# A helical minibinder against a Pedobacter acyl carrier protein

The target was an acyl carrier protein from Pedobacter: MEEHKFLINFSKQFDETDPELIKIDTNFRELDEWSSLTALSVMAMSDTEYGVNLTAEDLGKSSTLADIYRIIKGKL

The starting design was an 85-residue minibinder: SREERRLRKLREGLEAAMRAYERGEVDLLRSILFDPELLPYAPHFVKWWKEDGVKLDESFIKKFMKYLKEVAPEVAERVERGEAQ

A model of the two together, with the target as the first chain:
């Protein structure tokens, strides 16, 4: 699981957010577009791209993309 | 359109939740169906899971319908009538 590919996949879940704002140390909760819809889209992406069940609890414990990346990688 | 993109993301999310449910993981499905921000889409979710054909536990469905009746009775009526918006 490559970090740059994860960042690209994550950024695709956003329709109006500049991809340059999507970096490994970005706090995703501070993104204006973060919402239940984008959270759901990220959880769906985890299943589709990695076959991993990323839960709402996992997201609730996370602040940065690095946190999400680590959780998904740990469940592979 | 923006609404069409939104519905597509919601449908993809529900489909991922149904795959997880078939693997024995209910948490994603629960997070979708009981999220207050997503309540207006409950009629769409019910329609889509019925089309998918996954057999949901009857007690889970009853808990969800009880929740809808308590927090959004107008949405619960639309679900019972089979209406999606």
């Amino acid at each position: 699981m490559e970090e740059h590919k994860f960042l690209i996949n994550f950024s695709k879940q956003f329709d109006e957010t500049d991809p340059e704002l999507i970096k490994i140390d970005t706090n995703f909760r501070e993104l204006d577009e973060w919402s239940s819809l984008t959270a759901l889209s990220v959880m769906a992406m985890s299943d589709t791209e990695y076959g991993v069940n990323l839960t709402a609890e996992d997201l609730g414990k996370s602040s940065t993309l690095a946190d999400i990346y680590r959780i998904i990688k740990g469940k592979l | 359109s923006r609404e069409e993109r939104r519905l597509r993301k919601l449908r993809e999310g529900l489909e991922a939740a149904m795959r997880a449910y078939e693997r024995g993981e209910v948490d994603l499905l629960r997070s979708i169906l009981f999220d207050p921000e997503l309540l207006p889409y409950a009629p769409h979710f019910v329609k889509w899971w019925k089309e998918d054909g996954v057999k949901l536990d009857e007690s889970f469905i009853k808990k969800f319908m009880k929740y809808l009746k308590e927090v959004a009775p107008e949405v619960a009526e639309r679900v019972e009538r089979g209406e999606a918006q």

The site centred on the target's helical stretch from Ser36 to Thr48, where Leu37, Leu40, Met43 and Ala44 offered a nonpolar surface. The binder's first two helices lay against it. At the edges, binder Arg2, Arg5 and Lys9 formed salt bridges with the target's Asp15 and Glu16 loop, and binder Arg19 and Arg23 with target Asp47. Every structure and binding outcome described here was computed, not measured.

## The first helix and the acidic loop

The first candidate, carrying the binder substitutions K9N and E12L, came out far behind the starting design in the prediction. Lys9 had paired with target Asp15, hydrogen-bonded to the Gln13 backbone and leaned on Leu37, while binder Glu12 only grazed target Ala44. The shorter, neutral asparagine could not supply that salt bridge, a plausible cost, but the model found no reliable placement for this candidate and the two effects could not be separated.

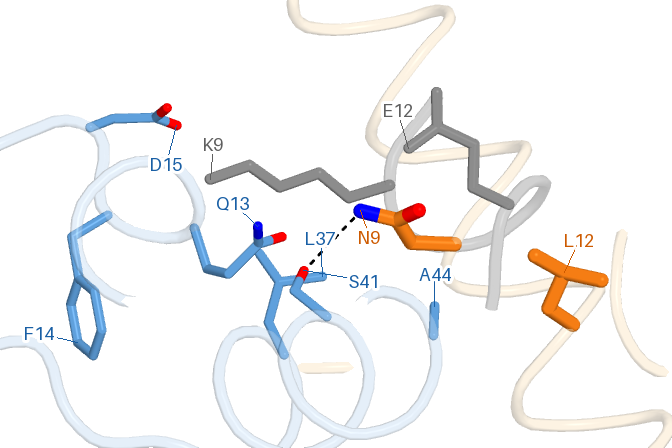
K9N and E12L near target Gln13, Asp15, Leu37 and Ala44, with old side chains gray, new ones orange and target residues blue. Throughout, dashed lines are the polar contacts of just the one model drawn; a bond that most other predictions lack is treated as absent in the text.

## Around Ser36 and the binder's second helix

E15R with D35S was less likely to bind, by the model. Binder position 15, in the first helix, made no lasting target contact with either side chain. In the loop after the second helix, Asp35 had hydrogen-bonded to target Ser36, which the serine only brushed. Binder Glu25 also left target Asn53.

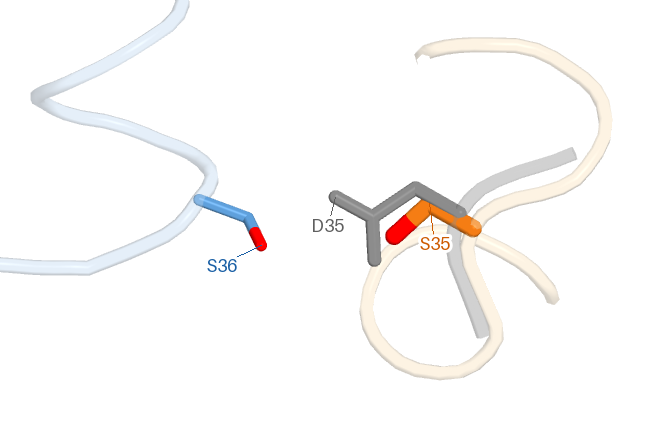
D35S beside target Ser36.

Pairing S31A with D35S was predicted to be very harmful. Binder Ser31, in the second helix, had skimmed target Met43 and Ala56, and alanine skimmed only Met43. The hydrogen bond from position 35 was again missing, and binder Leu38 lost its packing against target Ser36, suggesting a loosening at this end.

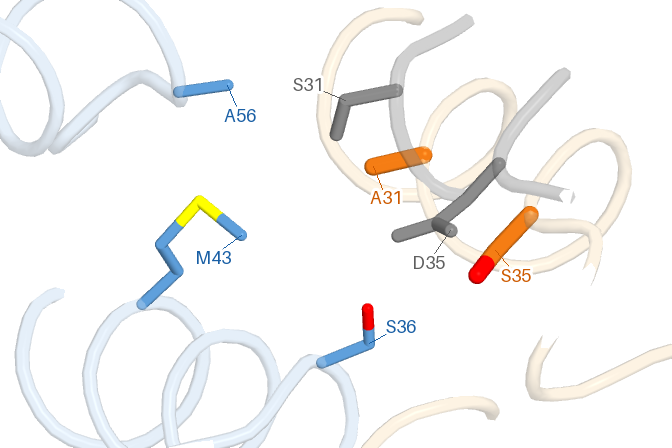
D35S and S31A with target Ser36, Met43 and Ala56.

S31A with F34S was expected to reduce affinity. Alanine at 31 remained marginal, this time near target Ala56, and neither side chain at binder position 34 engaged the target. The contacts offered little explanation.

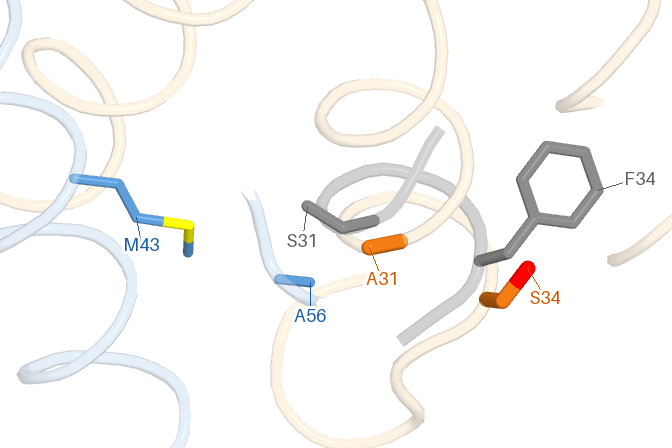
S31A and F34S with target Met43 and Ala56.

D35S alone came out far behind in the prediction. Here the serine did keep a hydrogen bond to target Ser36, so a missing bond could not be the whole story. Aspartate's charged carboxylate may be a stronger acceptor, or may help set the start of the binder's third helix.

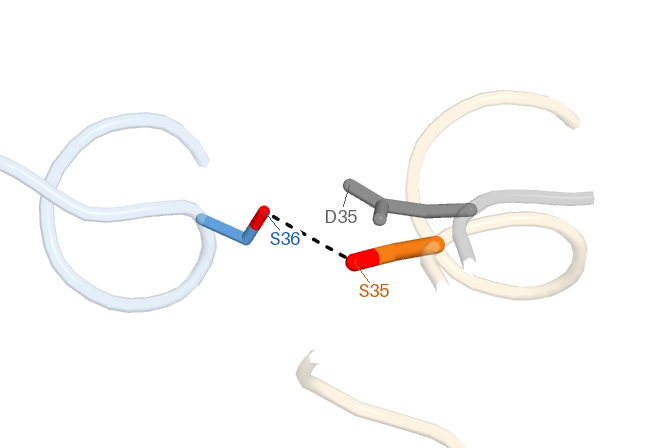
D35S on its own, next to target Ser36.

F34S alone was predicted to be harmful. Neither residue held a target contact, and the only change was added packing of binder Arg5 against target Asp15. The phenylalanine may instead support the binder's own fold. The starting design remained the running best.

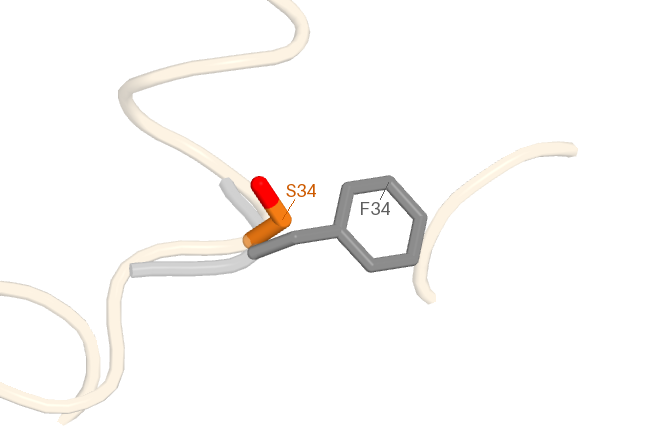
F34S, with no target residue close enough to be drawn.

## The face around Ala44 and Asp47

E12Y with L28F was expected to enhance affinity, and became the running best. In the first helix, Tyr12 settled against target Ala44, which glutamate had hardly reached. In the second, Phe28 kept leucine's contact with target Met43 and extended to Ala44. Binder Arg19 gained a hydrogen bond to target Thr48, while binder Glu37 lost one to the target's Ser36 backbone. Alanine's small side chain leaves room for rings, which probably covered this patch better, though neither substitution could take sole credit.

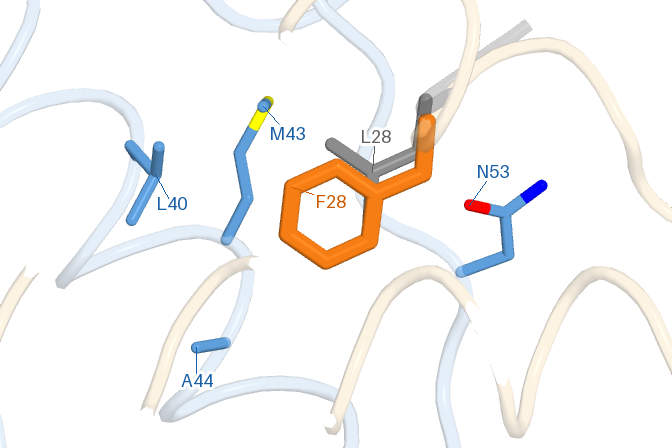
L28F among target Leu40, Met43, Ala44 and Asn53.

R6M with G13D came out behind this new running best in the prediction. Both lay in the first helix, where Met6 packed against target Leu37 as arginine had. Gly13 had sat just off target Leu40 and Ala44, and aspartate pressed on Leu40, placing a charge against a greasy surface. Binder Lys9 lost its contacts with the target's Gln13 backbone and Leu37, perhaps because the helix shifted.

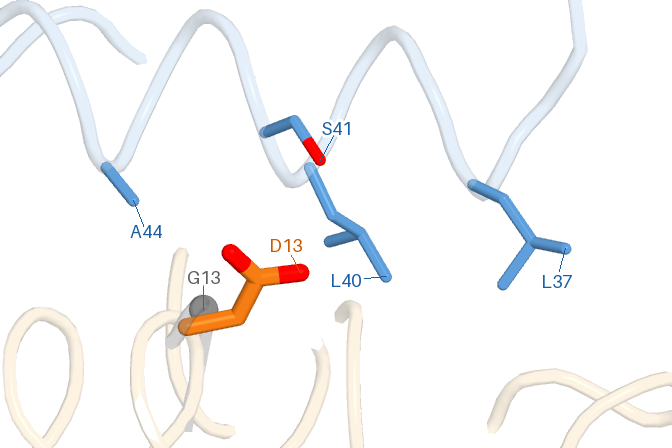
G13D facing target Leu37, Leu40, Ser41 and Ala44.

With A16Y and E37L, the binder was far less likely to bind, by the model, and no dependable complex emerged. Ala16, in the first helix, had fitted against target Ala44 and Asp47, where tyrosine may have been too large. Glu37, in the third helix, had hydrogen-bonded to target Ser36, which a leucine side chain cannot do. Either could have been responsible.

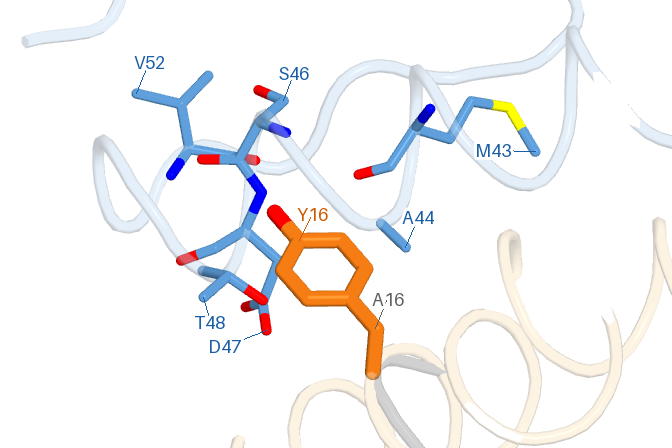
A16Y laid onto the earlier design's pose, near target Met43, Ala44, Asp47 and Thr48.

G13L with R19L was predicted to be severely harmful, and the binder's position became uncertain. Leucine at 19 could preserve neither arginine's salt bridge to target Asp47 nor its hydrogen bond to Thr48. Leucine at 13 may also have crowded the gap over target Leu40 and Ala44.

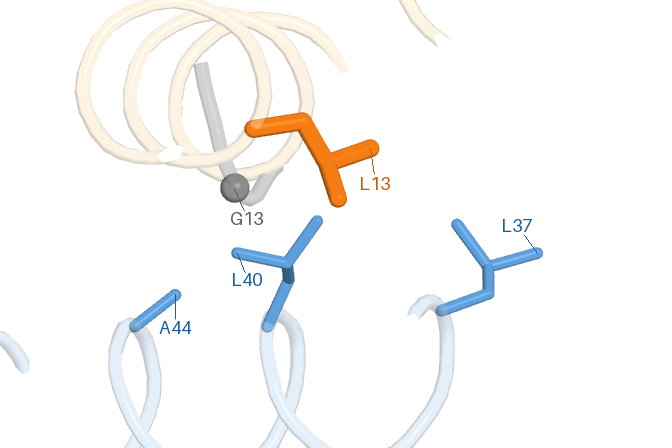
G13L opposite target Leu37, Leu40 and Ala44.

R19Q with R23Y was expected to reduce affinity sharply, again without a trustworthy binding arrangement. Both first-helix arginines had paired with target Asp47. Their replacements could form hydrogen bonds but carried no charge, which suggested that polarity alone was insufficient here.

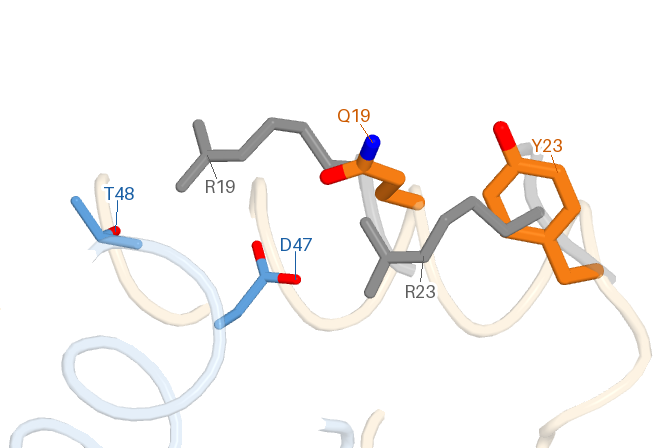
R19Q and R23Y beside target Asp47 and Thr48.

Y12W came out ahead in the prediction and was carried forward. Where tyrosine had rested on target Ala44, tryptophan also reached Gln13, Ser41 and Met45, and hydrogen-bonded to Thr48 as binder Arg19 gave up that bond. Binder Asp27 gained packing against target Thr55, and binder Glu37 recovered its bond to the target's Ser36 backbone. The broad indole, with its NH donor, apparently suited this partly polar surface.

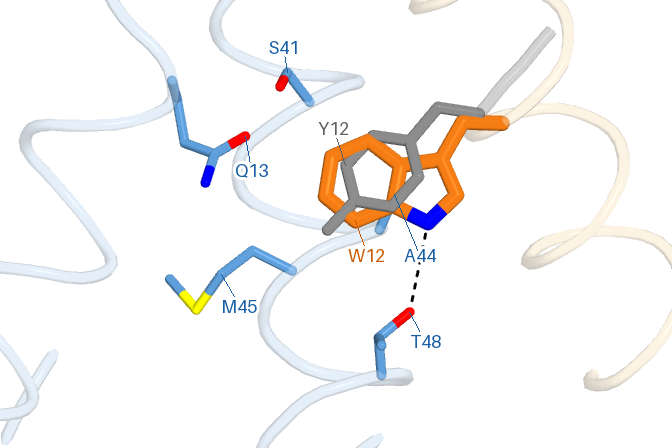
Y12W among target Gln13, Ser41, Ala44, Met45 and Thr48.

## The rims and the central helix

R23S with E37S fell far behind the tryptophan-bearing running best in the prediction. Binder Ser23 lost the salt bridge to target Asp47, and binder Ser37 lost the hydrogen bonds to target Ser36. Packing against target Ser41, Asn53 and Thr55 also disappeared. Both serines were probably too short to reach their partners.

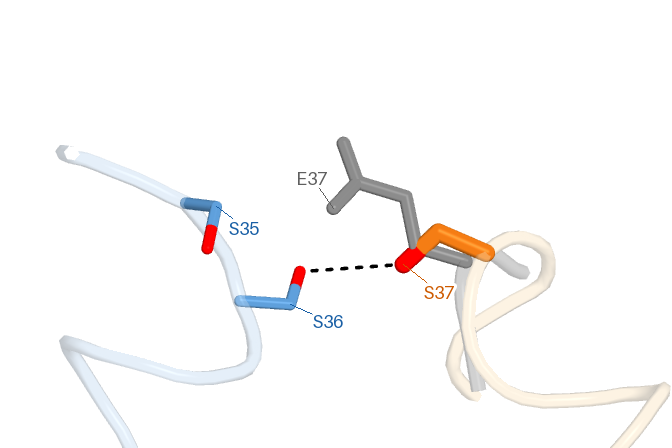
E37S near target Ser35 and Ser36.

S31F with E37Q was predicted to be helpful and became the running best. Where serine had made only glancing contact, Phe31 packed against target Ser36, Leu40, Met43 and Ala56. Binder Gln37, similar in length to glutamate, kept the hydrogen bonds to target Ser36 and its backbone. The new contacts pointed to the ring filling an underused nonpolar space, although removing a charge near an acidic protein may also have contributed.

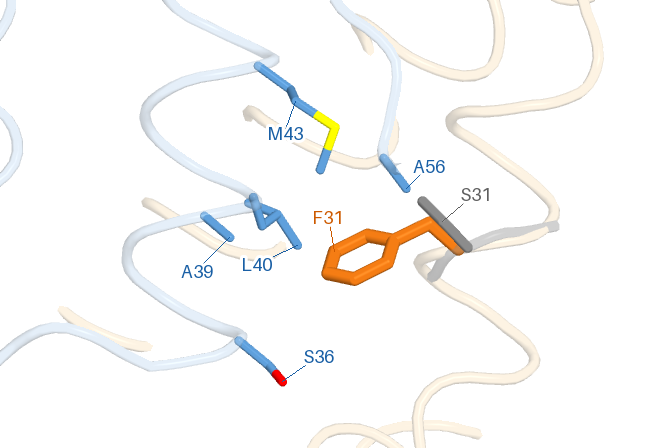
S31F against target Ser36, Ala39, Leu40, Met43 and Ala56.

E25T with F28L left the design less likely to bind, by the model. Glu25, in the loop between the binder's first two helices, had packed against and hydrogen-bonded to target Asn53, which threonine scarcely reached. Binder Leu28 kept target Leu40 and Met43 but lost Ala44. Shorter reach at either position could explain the decline.

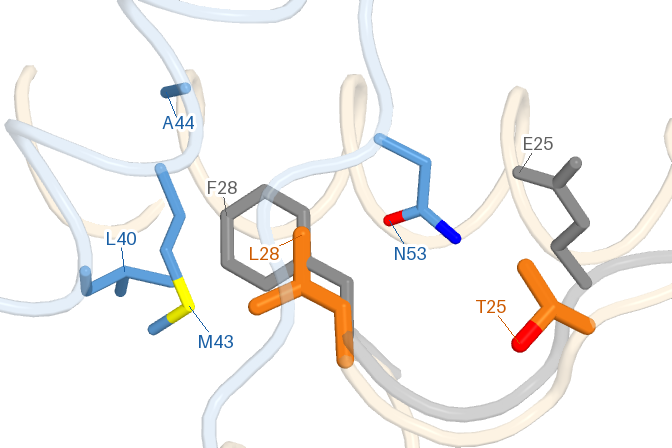
F28L and E25T with target Leu40, Met43, Ala44 and Asn53.

W12Y with G13M was expected to reduce affinity greatly. Binder Tyr12 kept target Ala44 and Thr48 and bonded to the Met45 backbone, but lost Gln13, Ser41 and the Thr48 hydrogen bond. Binder Met13 packed broadly against target Leu37, Leu40, Ser41 and Ala44, yet binder Leu10 and Asp27 lost their target contacts. Methionine may have propped the helices apart, though the return to tyrosine probably carried its own cost.

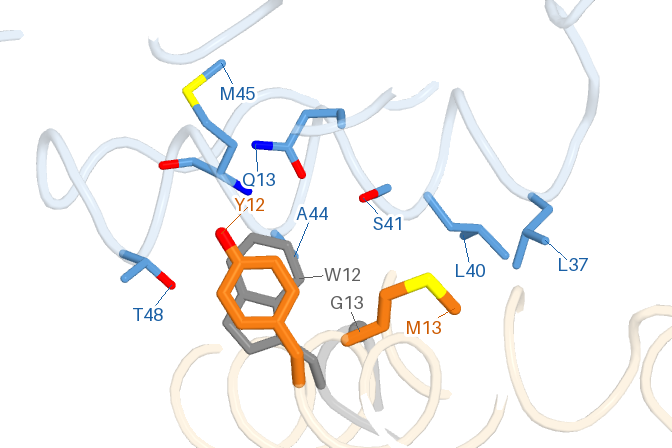
W12Y and G13M among target Gln13, Leu37, Leu40, Ser41, Ala44, Met45 and Thr48.

## The whole interface

The best design overall carried E12W, L28F, S31F and E37Q, and came out far ahead of the start in the prediction, with a confidently modelled interface: SREERRLRKLRWGLEAAMRAYERGEVDFLRFILFDPQLLPYAPHFVKWWKEDGVKLDESFIKKFMKYLKEVAPEVAERVERGEAQ

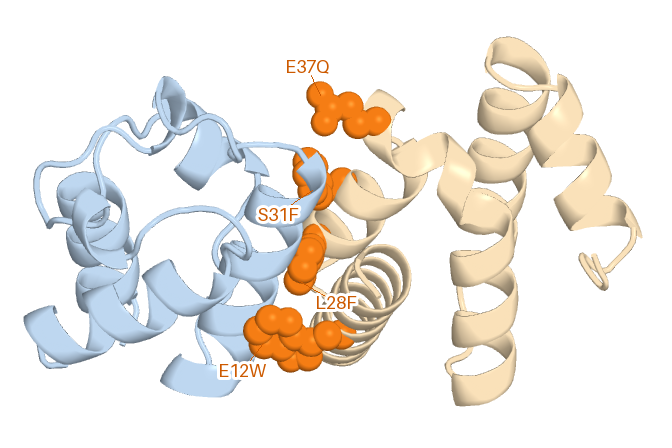
The final complex, with the target pale blue, the binder pale orange and side chains that differ from the start as orange spheres.

The predictions favored aromatic cover over the target's central helix: tryptophan at binder position 12, spanning target Ala44 and reaching Thr48, and phenylalanines at binder 28 and 31 over target Leu40 and Met43. Around these they favored keeping binder Lys9 opposite target Asp15, binder Arg19 and Arg23 opposite target Asp47, and binder Glu25 beside target Asn53. Target Ser36 was best served by aspartate at binder 35 and a long polar side chain at 37.

They disfavored serine at binder 35, and at 34 despite its lack of target contact. Candidates that enlarged binder Gly13 or Ala16, or removed the positive charges facing target Asp15 or Asp47, also fell behind, although each of those substitutions was tried only alongside another.